Antibody variants against a DUF6968 protein

Our target is a DUF6968 domain-containing protein from Phenylobacterium. Its sequence is: MTIIAEQTLDLSFTSDKLAARLFAPEQKDEETWVCRFEIGAPINESLDAQGVSSLQALALALKSLSAALYSSELYRNGQLGAFGEFNGYLGIPAPGIFKDIAPFTF

The site is a helical surface flanked by strands and loops, mixing hydrophobic patches with charged side chains. Facing it is an antibody Fv, which starts as: VH: QITLKESGPTLVKPTQTLTLTCTFSGFSLTSVLIAVSWIRQPPGKALEWLALIYWFGLTFNNPSLKSRLTVTKDTSKNQVVLTMTNMDPVDTATYYCARMTLLSHFDYWGQGTLVTVSS VL: DIQMTQSPSSLSTSVGDRVTITCRASQGIYTSVAWYQQKPGKAPKLLIYEAVIRASGVASRFSGSGSGTDFTFTISSLQPEDVATYFCQQTDLLPGTFGQGTKLEIK

Computed backbone of the complex, before any changes:
Amino acid sequence: MTIIAEQTLDLSFTSDKLAARLFAPEQKDEETWVCRFEIGAPINESLDAQGVSSLQALALALKSLSAALYSSELYRNGQLGAFGEFNGYLGIPAPGIFKDIAPFTF
Amino acid sequence: QITLKESGPTLVKPTQTLTLTCTFSGFSLTSVLIAVSWIRQPPGKALEWLALIYWFGLTFNNPSLKSRLTVTKDTSKNQVVLTMTNMDPVDTATYYCARMTLLSHFDYWGQGTLVTVSS
Amino acid sequence: DIQMTQSPSSLSTSVGDRVTITCRASQGIYTSVAWYQQKPGKAPKLLIYEAVIRASGVASRFSGSGSGTDFTFTISSLQPEDVATYFCQQTDLLPGTFGQGTKLEIK
């Protein structure tokens, strides 16, 4: 699998970074595409998102990746940041569901 | 393989507090990839989303019922608990727990439990 | 809250017919819609998510389309086991609101 995008995120309690990665969409069958994301330590999660096209699979993978980051305990506790800031923005748009319940405005 | 099951009282008097337990199996409790939600359906009416809990403690309650709802978890027992205060006959419904995906739809549902509120 | 207006409220048709059910959102929600089947006395079952994606194990006669505010659920050829109530749900914002349902019967 080929990485096509990456964002490194800041952790408030260490100089180590958290990597969030998207992989190239792959066709699973005649009507289904899969796009994988991975989130590194300490979250350590991955998911294969599906779509009816490679672009839809990618878009839904990105949406799901964002949901996982903005719903995380690290985020809720103010321990997850981007670009050297812990101001609530992680470098990708938040899904509407989490923007309404986010502990920060951005 | 993935299952959820609701349990608790089927009859509650007005003003009492309802406590329902969702017991589930077949998925990881430590994953940020899922949440458990409570949904209710009054007889012959639309489903109404009540509350949500992620395994790391993030919760959200429907604003129209926010002060009446509490959702907690017991990860050692694979359980999520809904508490709803000040029950009224209008709250008579089938109550479901369901697994919510990162795209906010429900891929697995419990069988539901009918809760009747009457004197 | 985002309201989902579902129509028709009930529908009676014949085995083999094409069935179309619609939902309209009170604001644009992209493709953030799921469709569920609920048979009498049973829990809802997910059929379609993100307007167009069929859930695993769901028969190919079930499909969805639409974006923005207008969404359509279709059964290409009605089977006897498809007698149920069908619901849409918006999945864009909390609280995730549901349509009131369409009761589908065979005449």

The structures we discuss, and every shift in binding, come from computation, not experiment. Antibody residues carry H: for the heavy chain or L: for the light chain, numbered sequentially along each, while target residues have no prefix. Each design is built from and compared with the best so far, which we call the template.

1. We begin with S to Q at position L:32, in CDR-L1, where the serine hydrogen-bonds to K63. Computed binding goes down sharply. The glutamine only grazes K63, and H:V32 loses contact with I43. Glutamine can form hydrogen bonds too, but it is probably too long for this spacing.

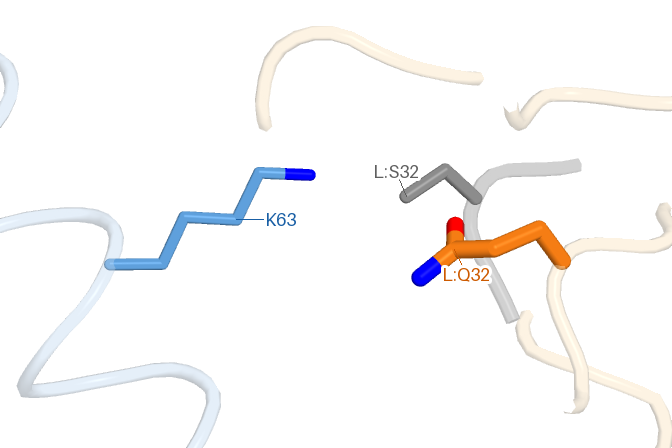
S to Q at position L:32 beside K63, with the old side chain gray, the new one orange and the target's residues blue. These views use one predicted model apiece and draw its polar contacts as dashes; the text goes by what most predictions agree on, which may be fewer bonds.

2. This design pairs S to K at position H:31, in CDR-H1, with L to Q at position H:58, in CDR-H2. The serine hydrogen-bonds to E45, and the leucine rests against R76 and I101. Together they bring computed binding down. The glutamine keeps both neighbors and adds a hydrogen bond to R76, but the lysine hardly reaches E45, while H:V32 leaves I43 and H:F60 leaves I101. The lost E45 bond may be responsible, though we cannot separate the mutations.

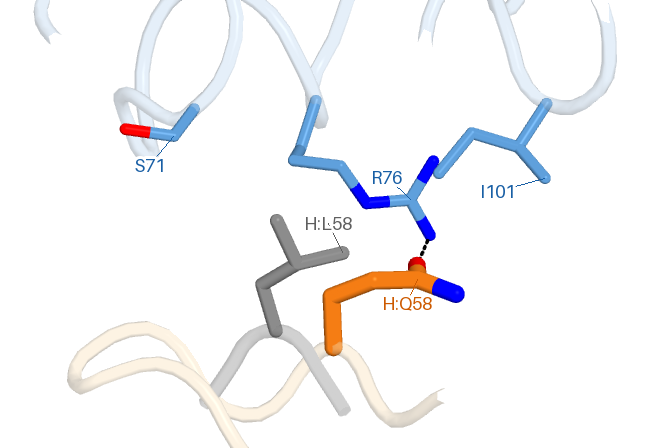
L to Q at position H:58, with target residues S71, R76 and I101.

3. In CDR-L2, a glutamate lies against L60 and forms a salt bridge with K63. With E to D at position L:50, computed binding falls a long way. The complex has no reliable modelled arrangement, so we can only guess that aspartate, one carbon shorter, struggles to reach those partners.

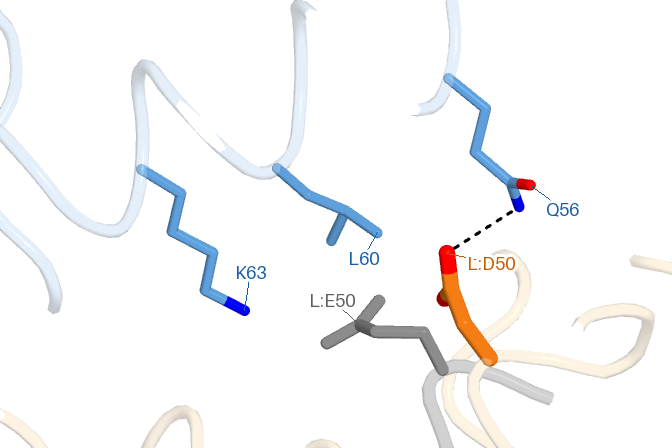
E to D at position L:50, with target residues Q56, L60 and K63.

4. Now take S to T at position H:31, changing only the serine that hydrogen-bonds to E45. The result is a large drop in computed binding. Threonine holds no consistent target contact, and the contacts of H:V32 with I43 and H:F60 with I101 disappear. Its extra methyl group may keep the hydroxyl from lining up with E45.

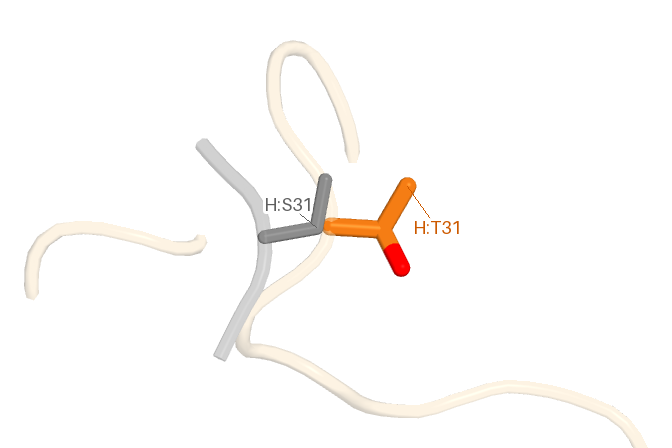
S to T at position H:31, with the old binder overlaid on the new pose and no target residue near enough to draw.

5. Next is F to S at position H:56, in CDR-H2, where the ring leans on E73 and the backbone hydrogen-bonds to R76. Computed binding goes up, and this becomes the template. Serine keeps both interactions and adds a hydrogen bond to the backbone of S71. The H:G57 backbone also bonds to R76, while H:L58 loses touch with that arginine. A small polar residue seems to suit this polar patch better than a hydrophobic ring.

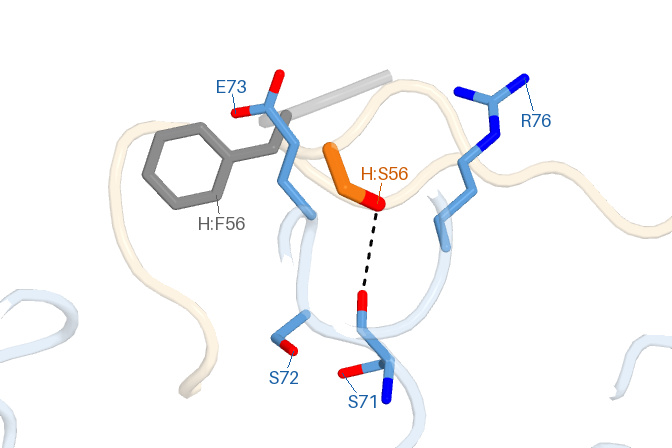
F to S at position H:56, among target residues S71, S72, E73 and R76.

6. We combine W to Y at position H:55 with S to R at position H:56. The tryptophan skims E73, and the serine engages S71, E73 and R76. Computed binding drops steeply. Tyrosine also just skims E73. Arginine gains a salt bridge there, but the hydrogen bonds to S71 and R76 go, and H:V32 trades I43 and S72 for a backbone bond to E45. The charge pair apparently cannot repay these losses, although either mutation could contribute.

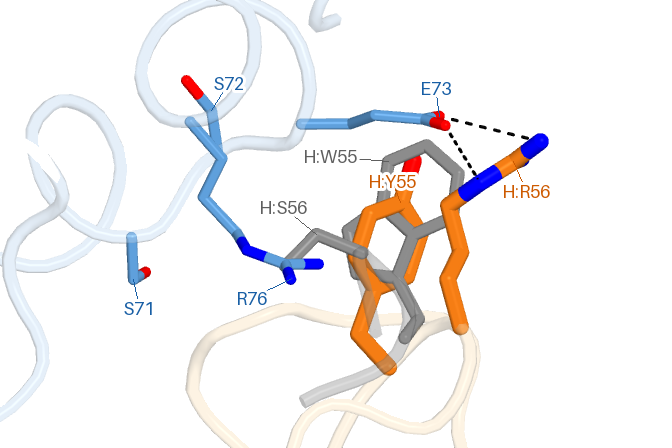
S to R at position H:56 and W to Y at position H:55, with target residues S71, S72, E73 and R76.

7. What about E to Y at position L:50, replacing the glutamate that meets L60 and K63? Computed binding goes far down. Tyrosine still touches L60 but cannot make the salt bridge. Elsewhere, H:S31 loses its E45 bond and H:V32 loses I43 and S72. Alongside the aspartate result, this suggests that both charge and reach matter.

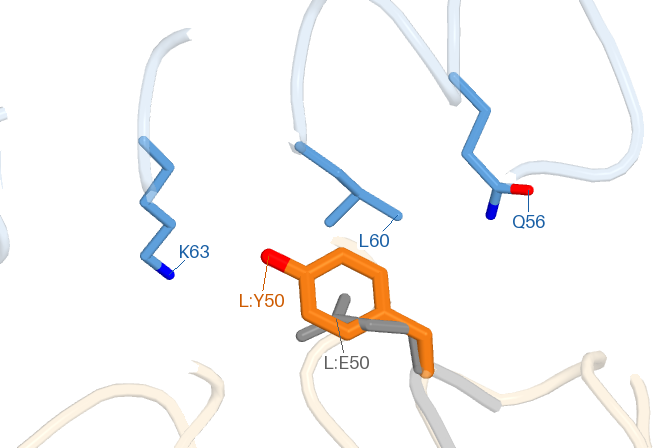
E to Y at position L:50, shown with Q56, L60 and K63 of the target.

8. We turn to F to L at position H:60, in CDR-H2, whose ring sits against I97 and F98 in the current template. Computed binding rises, so we carry the leucine forward. It only brushes I97, and H:G57 loses its backbone bond to R76. These contacts do not explain the gain.

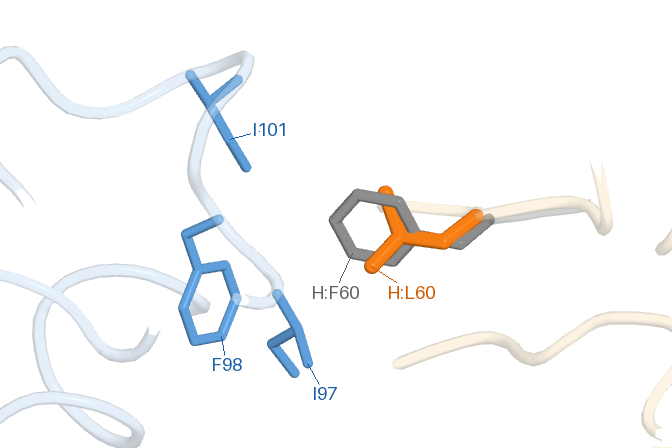
F to L at position H:60, with target residues I97, F98 and I101.

9. In the same loop, Y to R at position H:54 replaces a ring nestled against S71 and F98. This sends computed binding down substantially. Arginine keeps S71 but loses F98, which suggests that contact between the two aromatic rings is valuable.

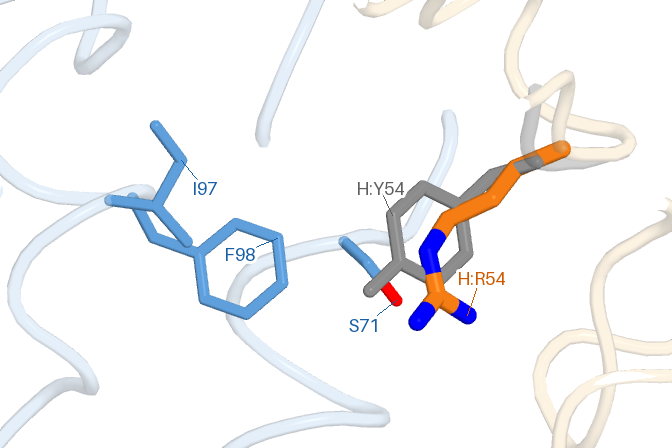
Y to R at position H:54, with target residues S71, I97 and F98.

10. Here Y to G at position H:54 comes with S to N at position H:104, in CDR-H3. The tyrosine contacts S71 and F98, while the serine scarcely meets I97. We see a steep fall in computed binding. Neither new residue stays in touch with the target. Losing the ring is the likelier cause, given the previous design, but the asparagine is not tested alone.

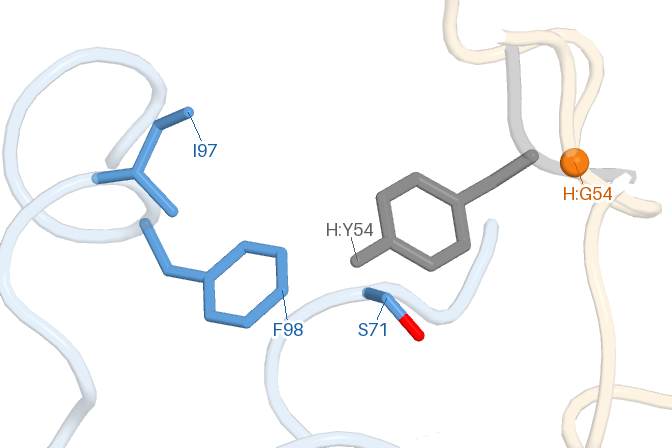
Y to G at position H:54, shown with S71, I97 and F98 of the target.

11. Two leucines become aromatic: L to Y at position H:33, in CDR-H1, and L to F at position L:94, in CDR-L3. The first touches F37 and E45, the second I97. Computed binding holds about level, and the template stays. Tyrosine meets E45 and L47, phenylalanine keeps I97, and H:L60 settles against I97 too. Both spots may have room for a ring, or opposing effects may cancel.

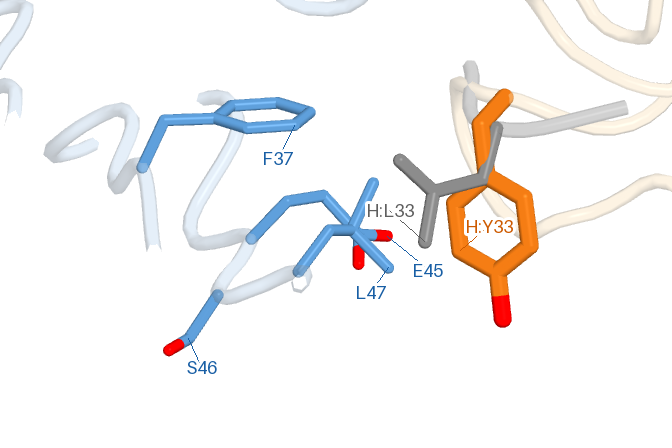
L to Y at position H:33, with target residues F37, E45, S46 and L47.

12. The valine in CDR-H1 contacts I43, E45, A68 and S72. With V to K at position H:32, computed binding is essentially unchanged, and we keep valine. Lysine retains I43 and E45 and bonds to E45 through the backbone, perhaps offsetting the loss of A68 and S72.

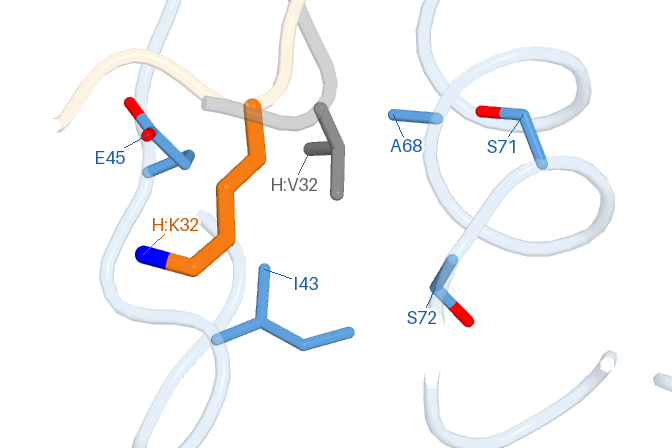
V to K at position H:32, with target residues I43, E45, A68, S71 and S72.

13. Now comes L to I at position H:60, where leucine lightly touches I97. Down goes computed binding, even though isoleucine makes contact with I101. Branching next to the backbone may fit the antibody less comfortably, but the target contacts offer no clear reason.

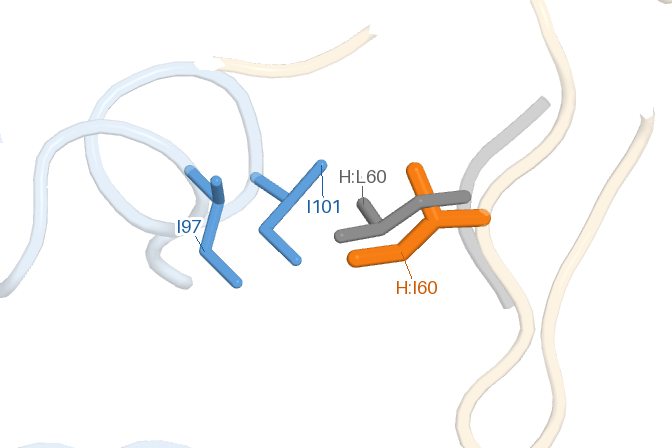
L to I at position H:60, with target residues I97 and I101.

14. In CDR-L3, we have L to R at position L:93, where leucine lies against G96. Computed binding stays about the same, so the template stands. Arginine also lies against G96, its hydrocarbon stem plausibly standing in for leucine.

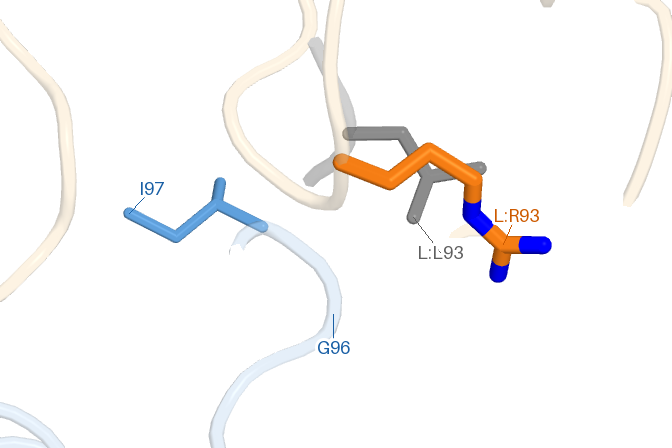
L to R at position L:93, with target residues G96 and I97.

15. This design joins G to W at position H:57, in CDR-H2, with V to Q at position L:52, in CDR-L2. The glycine grazes R76, and the valine touches the target's V52. Computed binding goes down by a wide margin. Tryptophan contacts E73 and R76 and hydrogen-bonds to the S72 backbone, and glutamine keeps V52, but H:S56 loses its backbone bond to R76. The bulky ring may distort the loop, though the glutamine could share the blame.

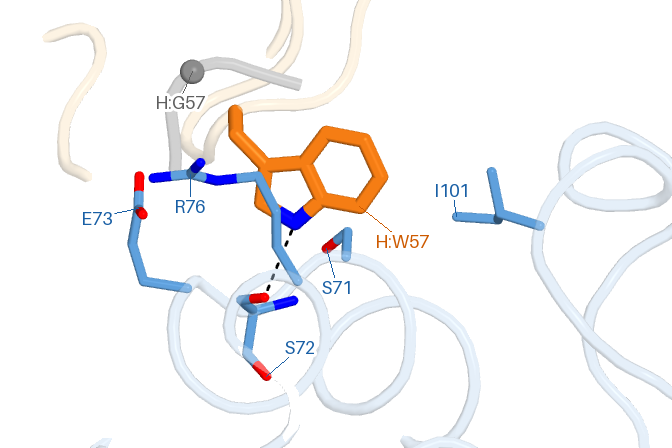
G to W at position H:57, with target residues S71, S72, E73, R76 and I101.

16. Consider Y to G at position L:30, in CDR-L1, with G to L at position L:96, in CDR-L3. Neither original residue has a lasting target contact. The pair takes computed binding up, and both mutations enter the template. The glycine stays clear of the target and the leucine only skims I97, so direct contacts explain little. Either mutation might act through loop shape.

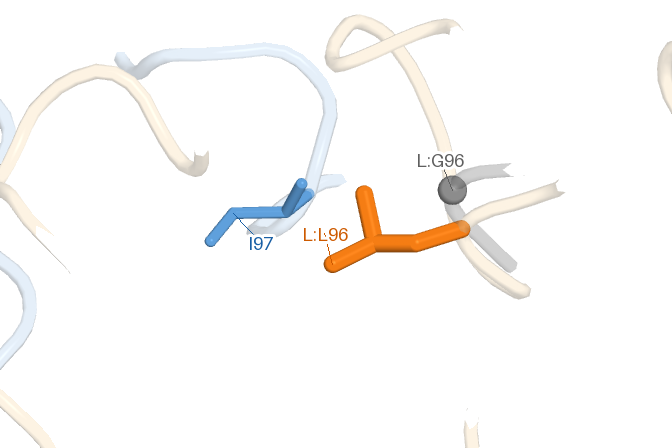
G to L at position L:96, with target residue I97.

Design 16 is the best overall, with computed binding far above the start and a confidently predicted interface. It carries H:S56, H:L60, L:G30 and L:L96, and reads: VH: QITLKESGPTLVKPTQTLTLTCTFSGFSLTSVLIAVSWIRQPPGKALEWLALIYWSGLTLNNPSLKSRLTVTKDTSKNQVVLTMTNMDPVDTATYYCARMTLLSHFDYWGQGTLVTVSS VL: DIQMTQSPSSLSTSVGDRVTITCRASQGIGTSVAWYQQKPGKAPKLLIYEAVIRASGVASRFSGSGSGTDFTFTISSLQPEDVATYFCQQTDLLPLTFGQGTKLEIK

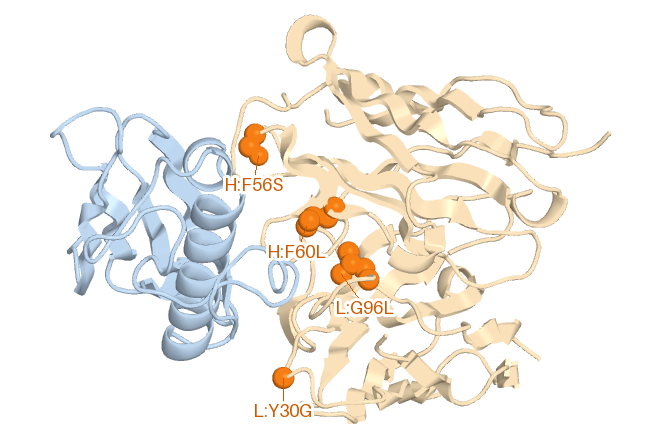
The whole final complex, with the target pale blue, the binder pale orange and side chains that differ from the start as orange spheres.

So what does this target want? The predictions favor small hydrogen-bonding residues at its polar spots: serine at H:31 for E45, at H:56 for S71 and R76, and at L:32 for K63. They favor an aromatic ring at H:54 against F98, and glutamate at L:50 beside L60, although its salt bridge to K63 is absent from the final model.

Hydrophobic contacts carry much of the rest. H:L102 and H:L103 cover the helix from L60 to A68, though neither is varied here, and nor is L:R54, which pairs with E31. H:32 and H:33 meet the patch around I43 and F37, while L:93 and L:94 meet G96 and I97, and all four appear to tolerate the larger residues tried. The predictions also prefer leucine at H:60, and L:G30 together with L:L96, for reasons the contacts leave open.

They argue against enlarging the three serines, removing the H:54 ring, and shortening or neutralizing L:E50. They also caution against crowding CDR-H2 for an extra contact or charge pair at the cost of its existing hydrogen bonds.